The starting design was a nanobody modelled against Ubiquitin-related modifier 1 homolog, with its three CDR loops and part of its framework lying across the target's strands and neighboring loops. All structures and binding effects described here were inferred by computation, not observed.

Target sequence: MSNHLNIIVEFKGGMELLFDNVTKKELSLPVNSGEDGSAPVEWTIKDLINHLKEKHLKERPELFVNDDSIRPGVLILVNDVDWEILGENEYKLADGDKVLFISTLHGG

Starting nanobody, numbered sequentially along its chain: EVQLVESGGGLVQPGRSLTLSCAASGFTEEVTYMGWYRQAPGKQRELVAAIMGGGILYKDSVKGRFTISRDNAKNSIYLQMNSLRPEDTALYYCAAYDDSDGRKYWGQGTQVTVSS

The predicted pose of the binder on its target:
């Protein structure tokens, strides 16, 4: 059995510049179904942000995160719904979710 | 003070068109993100279309029917809505992100009702 969440991450508004000009990326995120302690039981948006910072971010981390939280000038949508309505960092990802990161400022 | 004022909503039959307008005032710097959102009864507020420094974004179900545009001289955005369907019925909000204070501002909304 595959213990993965398959999600789509998209970058707009200049955010793609921080990720090697990738505008869309499909991720297969491992999850622990109770047997393997090497993967999380679930993924939140906070976990996704840290994952992107650690594994996919190519430059200028200060334009993506402030400490371990998303930078204030970045807007996040899940399936077209603003994350502020969904619980922000605590939103639990579902299989097939489409997560869009929009920069309101260009980093260069 | 920051204000976003929507207009142009109304009652129309399916297949017809409407143009929504949003006038922004009170921002101290150029606003690089403006967009249209909508909320139908019993639903969550969702993005319809946005203009940002890196381009234009549309919700999939409105692509090819709706067109967002911006007039920087008037600090306004518009939403041309063609081929309207009953499922487009919603309260439409204009939003803008103010980088100087880190806040997203919302208008009061304009109602669009598509009914035969």
């Amino acid at each position: 059995m595959s213990n993965h969440l398959n999600i789509i991450v998209e970058f707009k508004g200049g955010m793609e510049l921080l990720f090697d000009n990738v505008t869309k990326k499909e991720l297969s995120l491992p999850v622990n179904s109770g047997e393997d302690g090497s993967a999380p039981v679930e993924w939140t948006i906070k976990d996704l942000i840290n994952h992107l910072k650690e594994k996919h971010l190519k430059e200028r981390p200060e334009l993506f995160v402030n400490d371990d939280s998303i930078r204030p000038g970045v807007l996040i949508l899940v399936n077209d719904v603003d994350w502020e309505i969904l619980g922000e960092n605590e939103y639990k990802l579902a299989d097939g979710d489409k997560v869009l990161f929009i920069s309101t400022l260009h980093g260069g | 003070e920051v204000q976003l004022v929507e207009s142009g909503g109304g009652l129309v039959q399916p297949g017809r068109s409407l143009t929504l307008s949003c006038a922004a005032s009170g921002f101290t710097e150029e606003v690089t993100y403006m967009g249209w959102y909508r909320q139908a009864p019993g639903k969550q507020r969702e993005l319809v279309a946005a203009i940002m420094g890196g381009g234009i974004l549309y919700k999939d179900s409105v692509k090819g029917r709706f067109t967002i545009s911006r007039d920087n001289a008037k600090n306004s955005i518009y939403l041309q809505m063609n081929s309207l369907r009953p499922e487009d019925t919603a309260l439409y909000y204009c939003a803008a992100y103010d980088d100087s204070d880190g806040r997203k501002y919302w208008g009061q909304g304009t109602q669009v009702t598509v009914s035969s």

Binder Y33 and Y97 rested on target L75 and T104, while binder M52 lay against target K12, G13 and I102. Framework L47 formed a backbone hydrogen bond with target D80, and binder K59 and K104 made salt bridges to target D80 and D82, respectively.

## Mutant 1: I56T, G102E

Together, I56T and G102E were predicted to stabilize the complex. Binder position 56 made no lasting contact either way, but E102 in CDR3 reached target P72 with a side chain that glycine lacked. Although binder T32 lost a hydrogen bond to the target's T104 backbone, both swaps were carried forward.

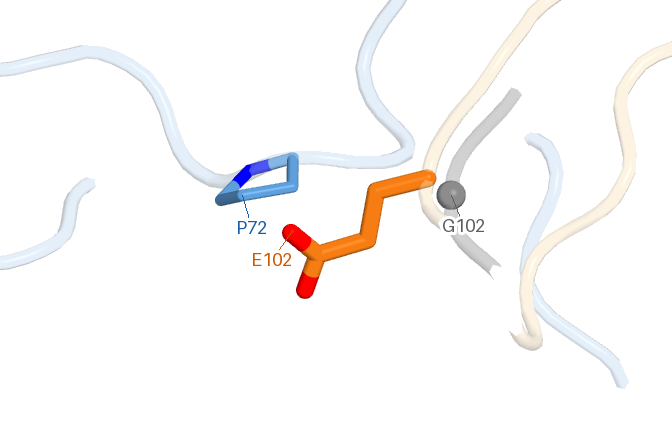
G102E beside target P72, with the old side chain in gray, the new in orange and target residues in blue. Only one of the repeated predictions is pictured each time, with dashes for its possible hydrogen bonds; the description keeps to bonds found in a majority of the models.

## Mutant 2: T56V, K104R

With T56V and K104R, the nanobody was expected to be a weaker binder than mutant 1, the best design so far. Binder V56 stayed off the interface, while R104 kept the bridge to target D82 and added contacts with E84 and L75. Losses elsewhere, between binder T32 and target H106 and between binder M52 and target K12, may have outweighed those gains.

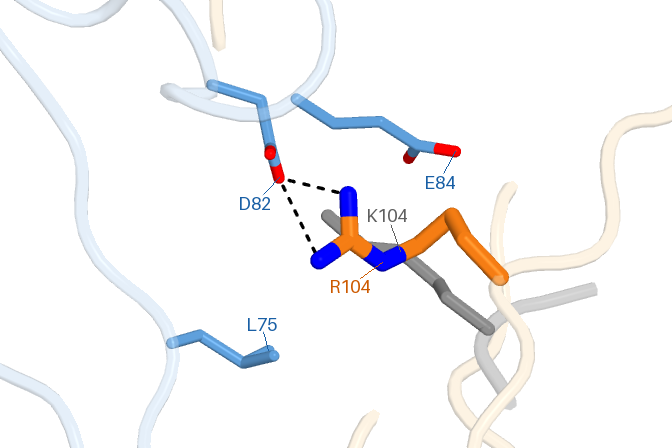
K104R near target L75, D82 and E84.

## Mutant 3: G53Q, L57Y

The CDR2 swaps G53Q and L57Y were computed to be favorable. Leucine had rested on target K12 and L100; tyrosine kept L100 and hydrogen-bonded to target D80 and K98, plausibly suiting a greasy patch with a charged rim. Binder Q53 only brushed the target's loops. This became the best design so far.

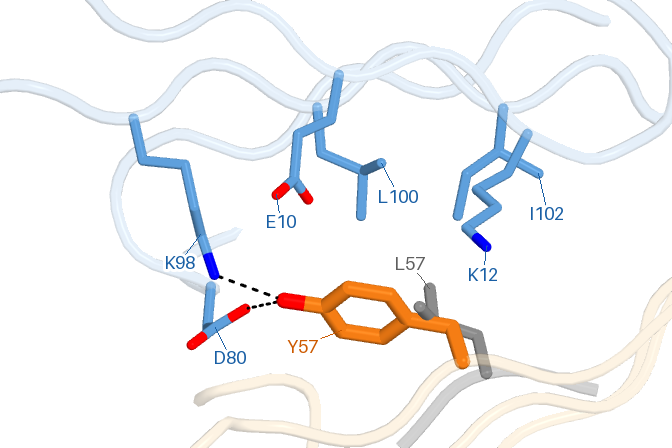
L57Y among target K12, D80, K98 and L100.

## Mutant 4: T32S, M52F

Combining T32S with M52F was predicted to be strongly deleterious. Serine lacked the hydrogen bond to the target's T104 backbone that threonine had regained in mutant 3. Phenylalanine traded target K12 for T104, its rigid ring perhaps fitting less well than flexible methionine.

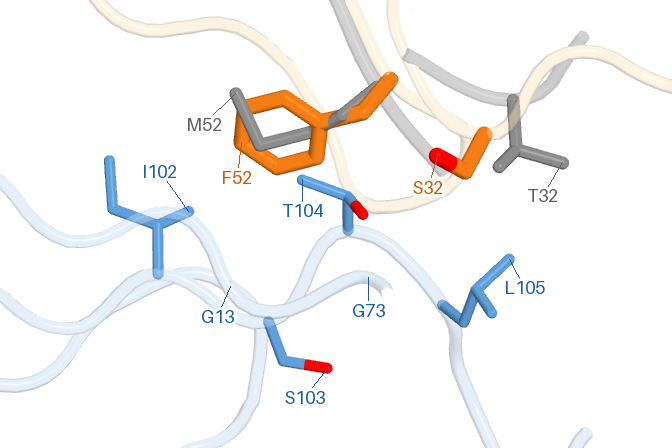
M52F and T32S near target G13, I102 and T104, with the old binder laid onto the new pose.

## Mutant 5: Y97F, K104R

Y97F and K104R were predicted to destabilize the complex substantially. Removing the tyrosine hydroxyl cost a hydrogen bond to the target's G73 backbone, and the ring left target L75. Arginine picked up L75 and kept the salt bridge to target D82, so the contacts only partly explain the drop.

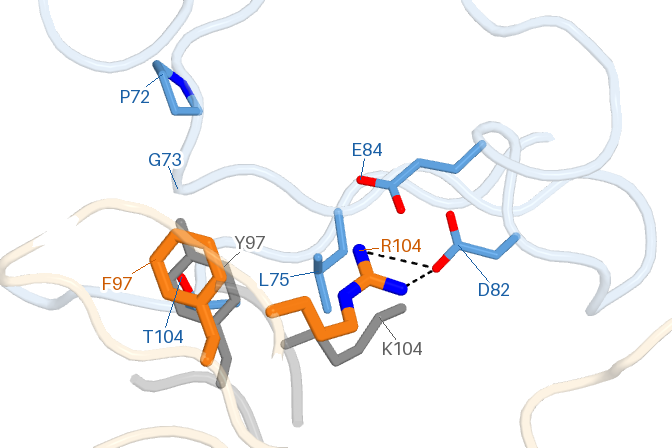
Y97F and K104R around target G73, L75 and D82.

## Mutant 6: Y33T, Y57R

The mutant carrying Y33T and Y57R was expected to be a far weaker binder. The two tyrosines had covered target L75, I102 and L100, a hydrophobic surface that small or charged replacements might suit poorly. The mutant could not be placed reliably, leaving its contacts unknown.

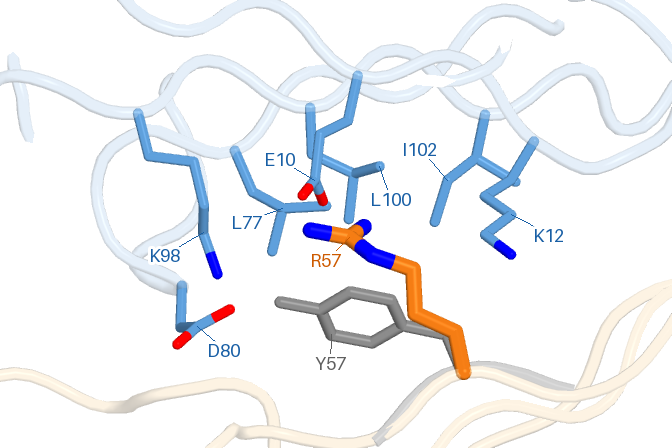
Y57R near target D80, K98 and L100, laid onto the earlier design's pose.

## Mutant 7: Q53Y, Y97F

Pairing Q53Y with Y97F was predicted to be neutral. Binder Y53 settled against target G13 and H106, while phenylalanine lost the hydrogen bond to target G73 but kept the ring's packing. Gain and loss may have cancelled, and mutant 3 remained the best design so far.

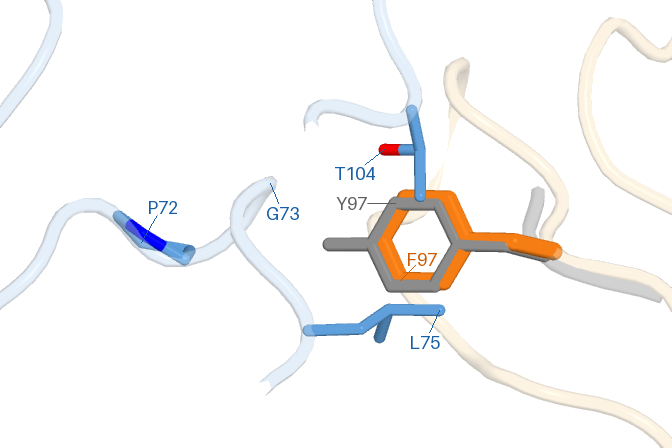
Y97F beside target G73, L75 and T104.

## Mutant 8: Y57I, E102T

Y57I with E102T was computed to be unfavorable. Isoleucine touched target K12 and I102 but had no polar group to replace tyrosine's bonds to D80 and K98, a likely cost. Threonine preserved glutamate's contact with target P72.

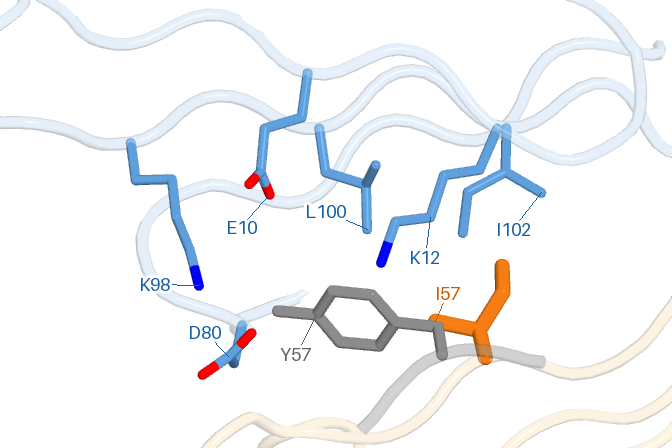
Y57I among target K12, D80, K98 and I102.

## Mutant 9: E29R, K59L

Introducing E29R and K59L was predicted to be severely damaging. Binder E29 had only grazed target H106, and arginine found no lasting partner. Leucine still touched target D80 but could not pair with its charge, making the lost salt bridge the likelier cause.

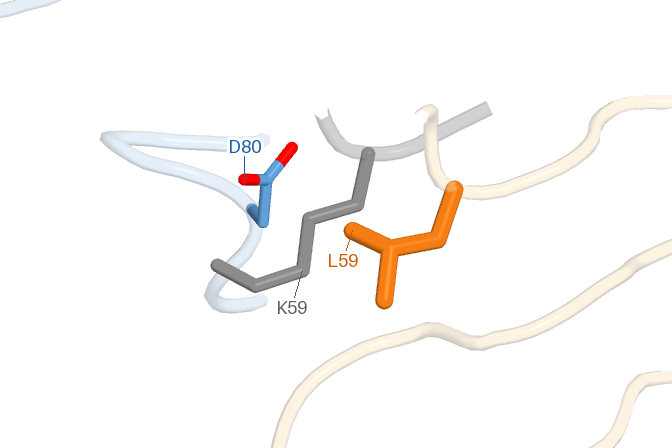
K59L beside target D80.

## Mutant 10: Y97E, E102K

The swaps Y97E and E102K were predicted to destabilize the complex. Glutamate gave up tyrosine's packing and brought a negative charge near target E84, while lysine stayed on target P72. The nanobody also shifted, leaving its E46 close to target D80, another possible repulsion.

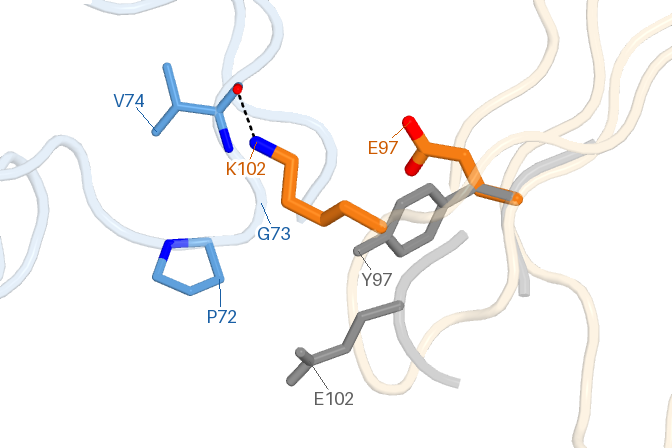
Y97E and E102K near target P72, G73 and V74, with the old binder laid onto the new pose.

## Mutant 11: Y33A, Q53Y

Y33A and Q53Y were predicted to be tolerated, with little net change. Alanine kept target T104 but lost L75 and I102, and binder Y53 made only glancing contacts. A new hydrogen bond from framework Y37 to target D82 may have compensated. The pair was not carried forward.

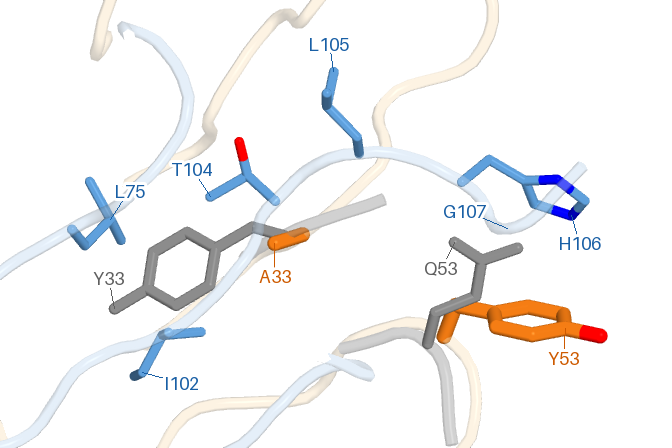
Q53Y and Y33A near target L75, I102, T104 and H106.

## Mutant 12: Q53V, Y57R

A weaker binder was expected from Q53V and Y57R. Valine rested on target G13, and arginine formed salt bridges with target E10 and D80 while keeping L100. Those charge pairs apparently did not offset what was removed, including tyrosine's ring and its bond to target K98.

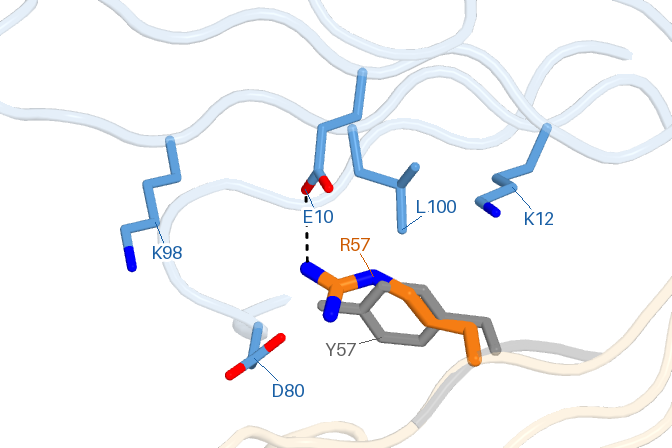
Y57R among target E10, D80, K98 and L100.

## Mutant 13: Q53Y, Y97I

Q53Y together with Y97I was predicted to be advantageous. Binder Y53 lay against target G13, G14, H106 and G107, where glycines leave backbone accessible to a flat ring. Isoleucine kept the packing on target L75 and T104 without the hydrogen bond to G73. Neither swap was tested alone, and the pair replaced mutant 3 as the best design so far.

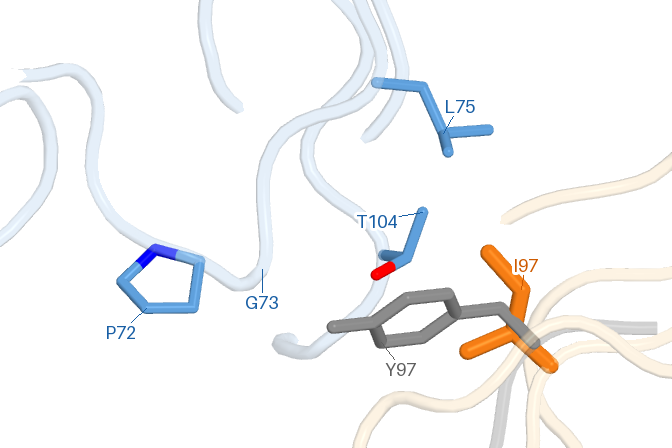
Y97I beside target G73, L75 and T104.

## Mutant 14: Y57F, I97T

Against mutant 13, Y57F and I97T were computed to be highly unfavorable. Phenylalanine met target L77, L100 and I102 but lacked the hydroxyl for D80 and K98. The smaller, more polar threonine lost hold of target L75 and T104, and the nanobody changed position.

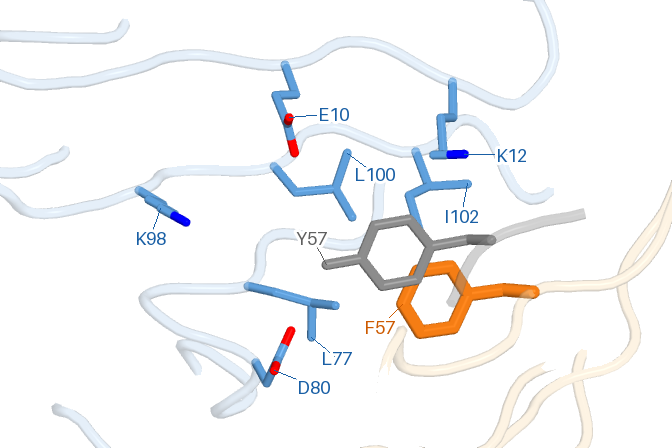
Y57F among target L77, D80, K98 and L100.

## Mutant 15: Y57N, K59Y

Y57N plus K59Y was predicted to destabilize the complex greatly. Both original side chains had engaged target D80, so replacing them probably undermined that polar anchor. No trustworthy arrangement emerged to show what the new residues did.

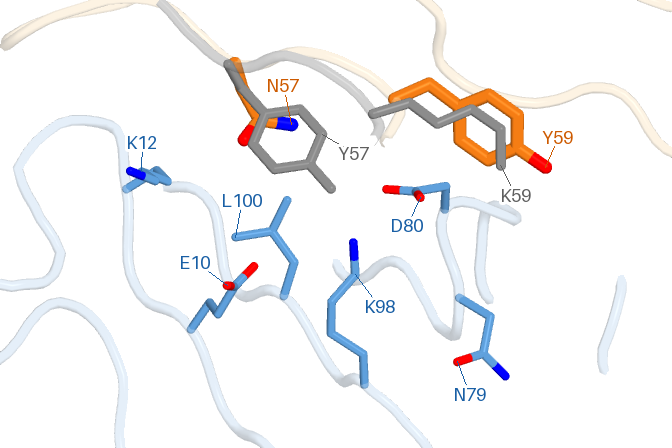
Y57N and K59Y near target D80, K98 and L100.

## Mutant 16: Y53L, Y57A

With Y53L and Y57A, a much weaker binder was expected. Leucine left the target's glycines for L105, while alanine retained only target K12. A new salt bridge from binder D60 to target K98 seemingly could not replace the two rings.

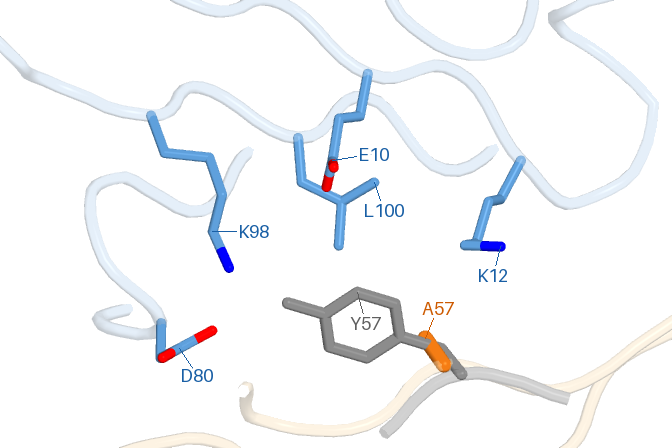
Y57A near target K12, D80, K98 and L100.

## Mutant 17: Y53T, K104W

The combination of Y53T and K104W was predicted to be very damaging. Threonine merely skimmed target G13 and H106, where tyrosine had sat closely. Tryptophan reached target L75 but surrendered the salt bridge to D82. Either loss could have contributed.

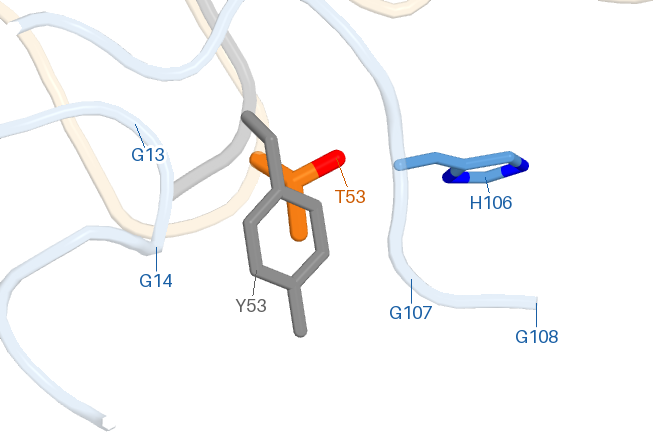
Y53T beside target G13, G14, H106 and G107.

## Mutant 18: Y33E, D99E

Y33E and D99E were computed to be strongly unfavorable. Binder Y33 had covered target L75 and I102, probably a poor setting for a charge, whereas binder D99 had only brushed target T104. The mutant's placement was too uncertain to check this.

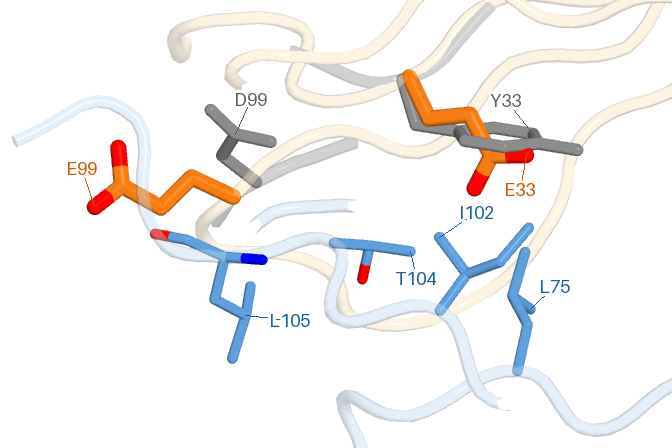
Y33E and D99E near target L75, I102 and T104, laid onto the earlier design's pose.

## Mutant 19: M52H, Y53Q

M52H with Y53Q was predicted to be highly deleterious. Histidine kept methionine's partners and added a hydrogen bond to the target's G13 backbone. Glutamine only grazed target L105, suggesting that the lost tyrosine packing mattered, though histidine may have carried its own cost.

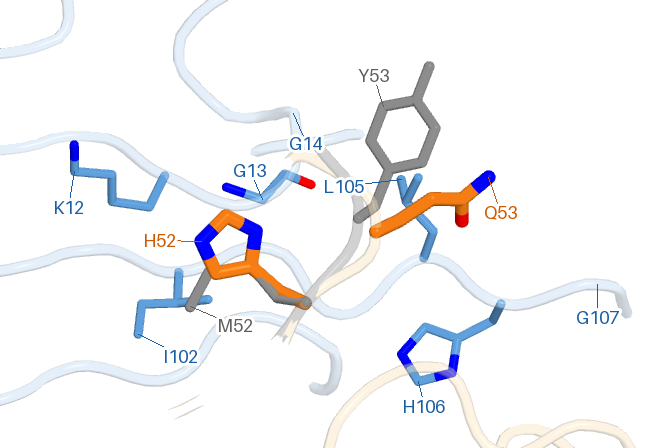
M52H and Y53Q around target G13, I102, L105 and H106.

## What this target wants

Mutant 13 was the best design overall and was expected to be a far stronger binder than the start, from which it differed by G53Y, I56T, L57Y, Y97I and G102E.

Final sequence: EVQLVESGGGLVQPGRSLTLSCAASGFTEEVTYMGWYRQAPGKQRELVAAIMYGGTYYKDSVKGRFTISRDNAKNSIYLQMNSLRPEDTALYYCAAIDDSDERKYWGQGTQVTVSS

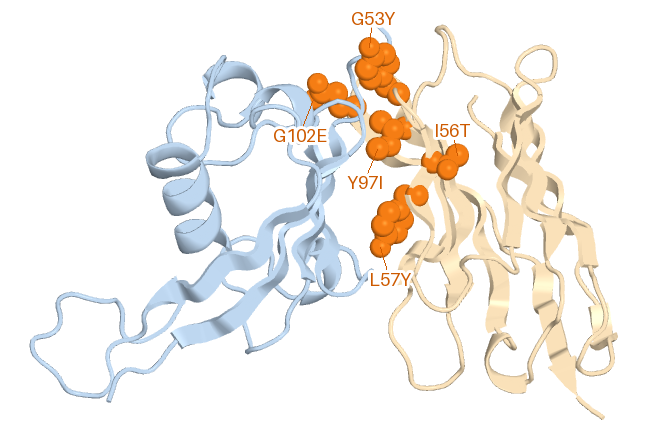
The final complex, with the target pale blue, the binder pale orange and side chains that differ from the start as orange spheres.

Because swaps came in pairs, preferences at single positions remain inferences. The predictions favor a CDR2 with flexible methionine at 52, tyrosine at 53 against the target's glycine-rich loops, and tyrosine at 57 to cover target L100 while bonding to D80 and K98. Every mutant that replaced binder Y57 fared worse.

They also favor lysines at binder 59 and 104 for target D80 and D82, a hydrophobic residue such as isoleucine at 97 for target L75, and a side chain such as glutamate at 102 for target P72. Framework Q44, E46 and L47 complete the interface along with binder Y33, where alanine was tolerated in one pairing.

The predictions argue against acids at binder 33 or 97, shrinking the CDR2 tyrosines, and trading the lysine salt bridges for hydrophobic bulk. Extra polar contacts were no guarantee either: mutants with arginine at binder 57 or 104 could gain salt bridges and still be predicted to bind more weakly.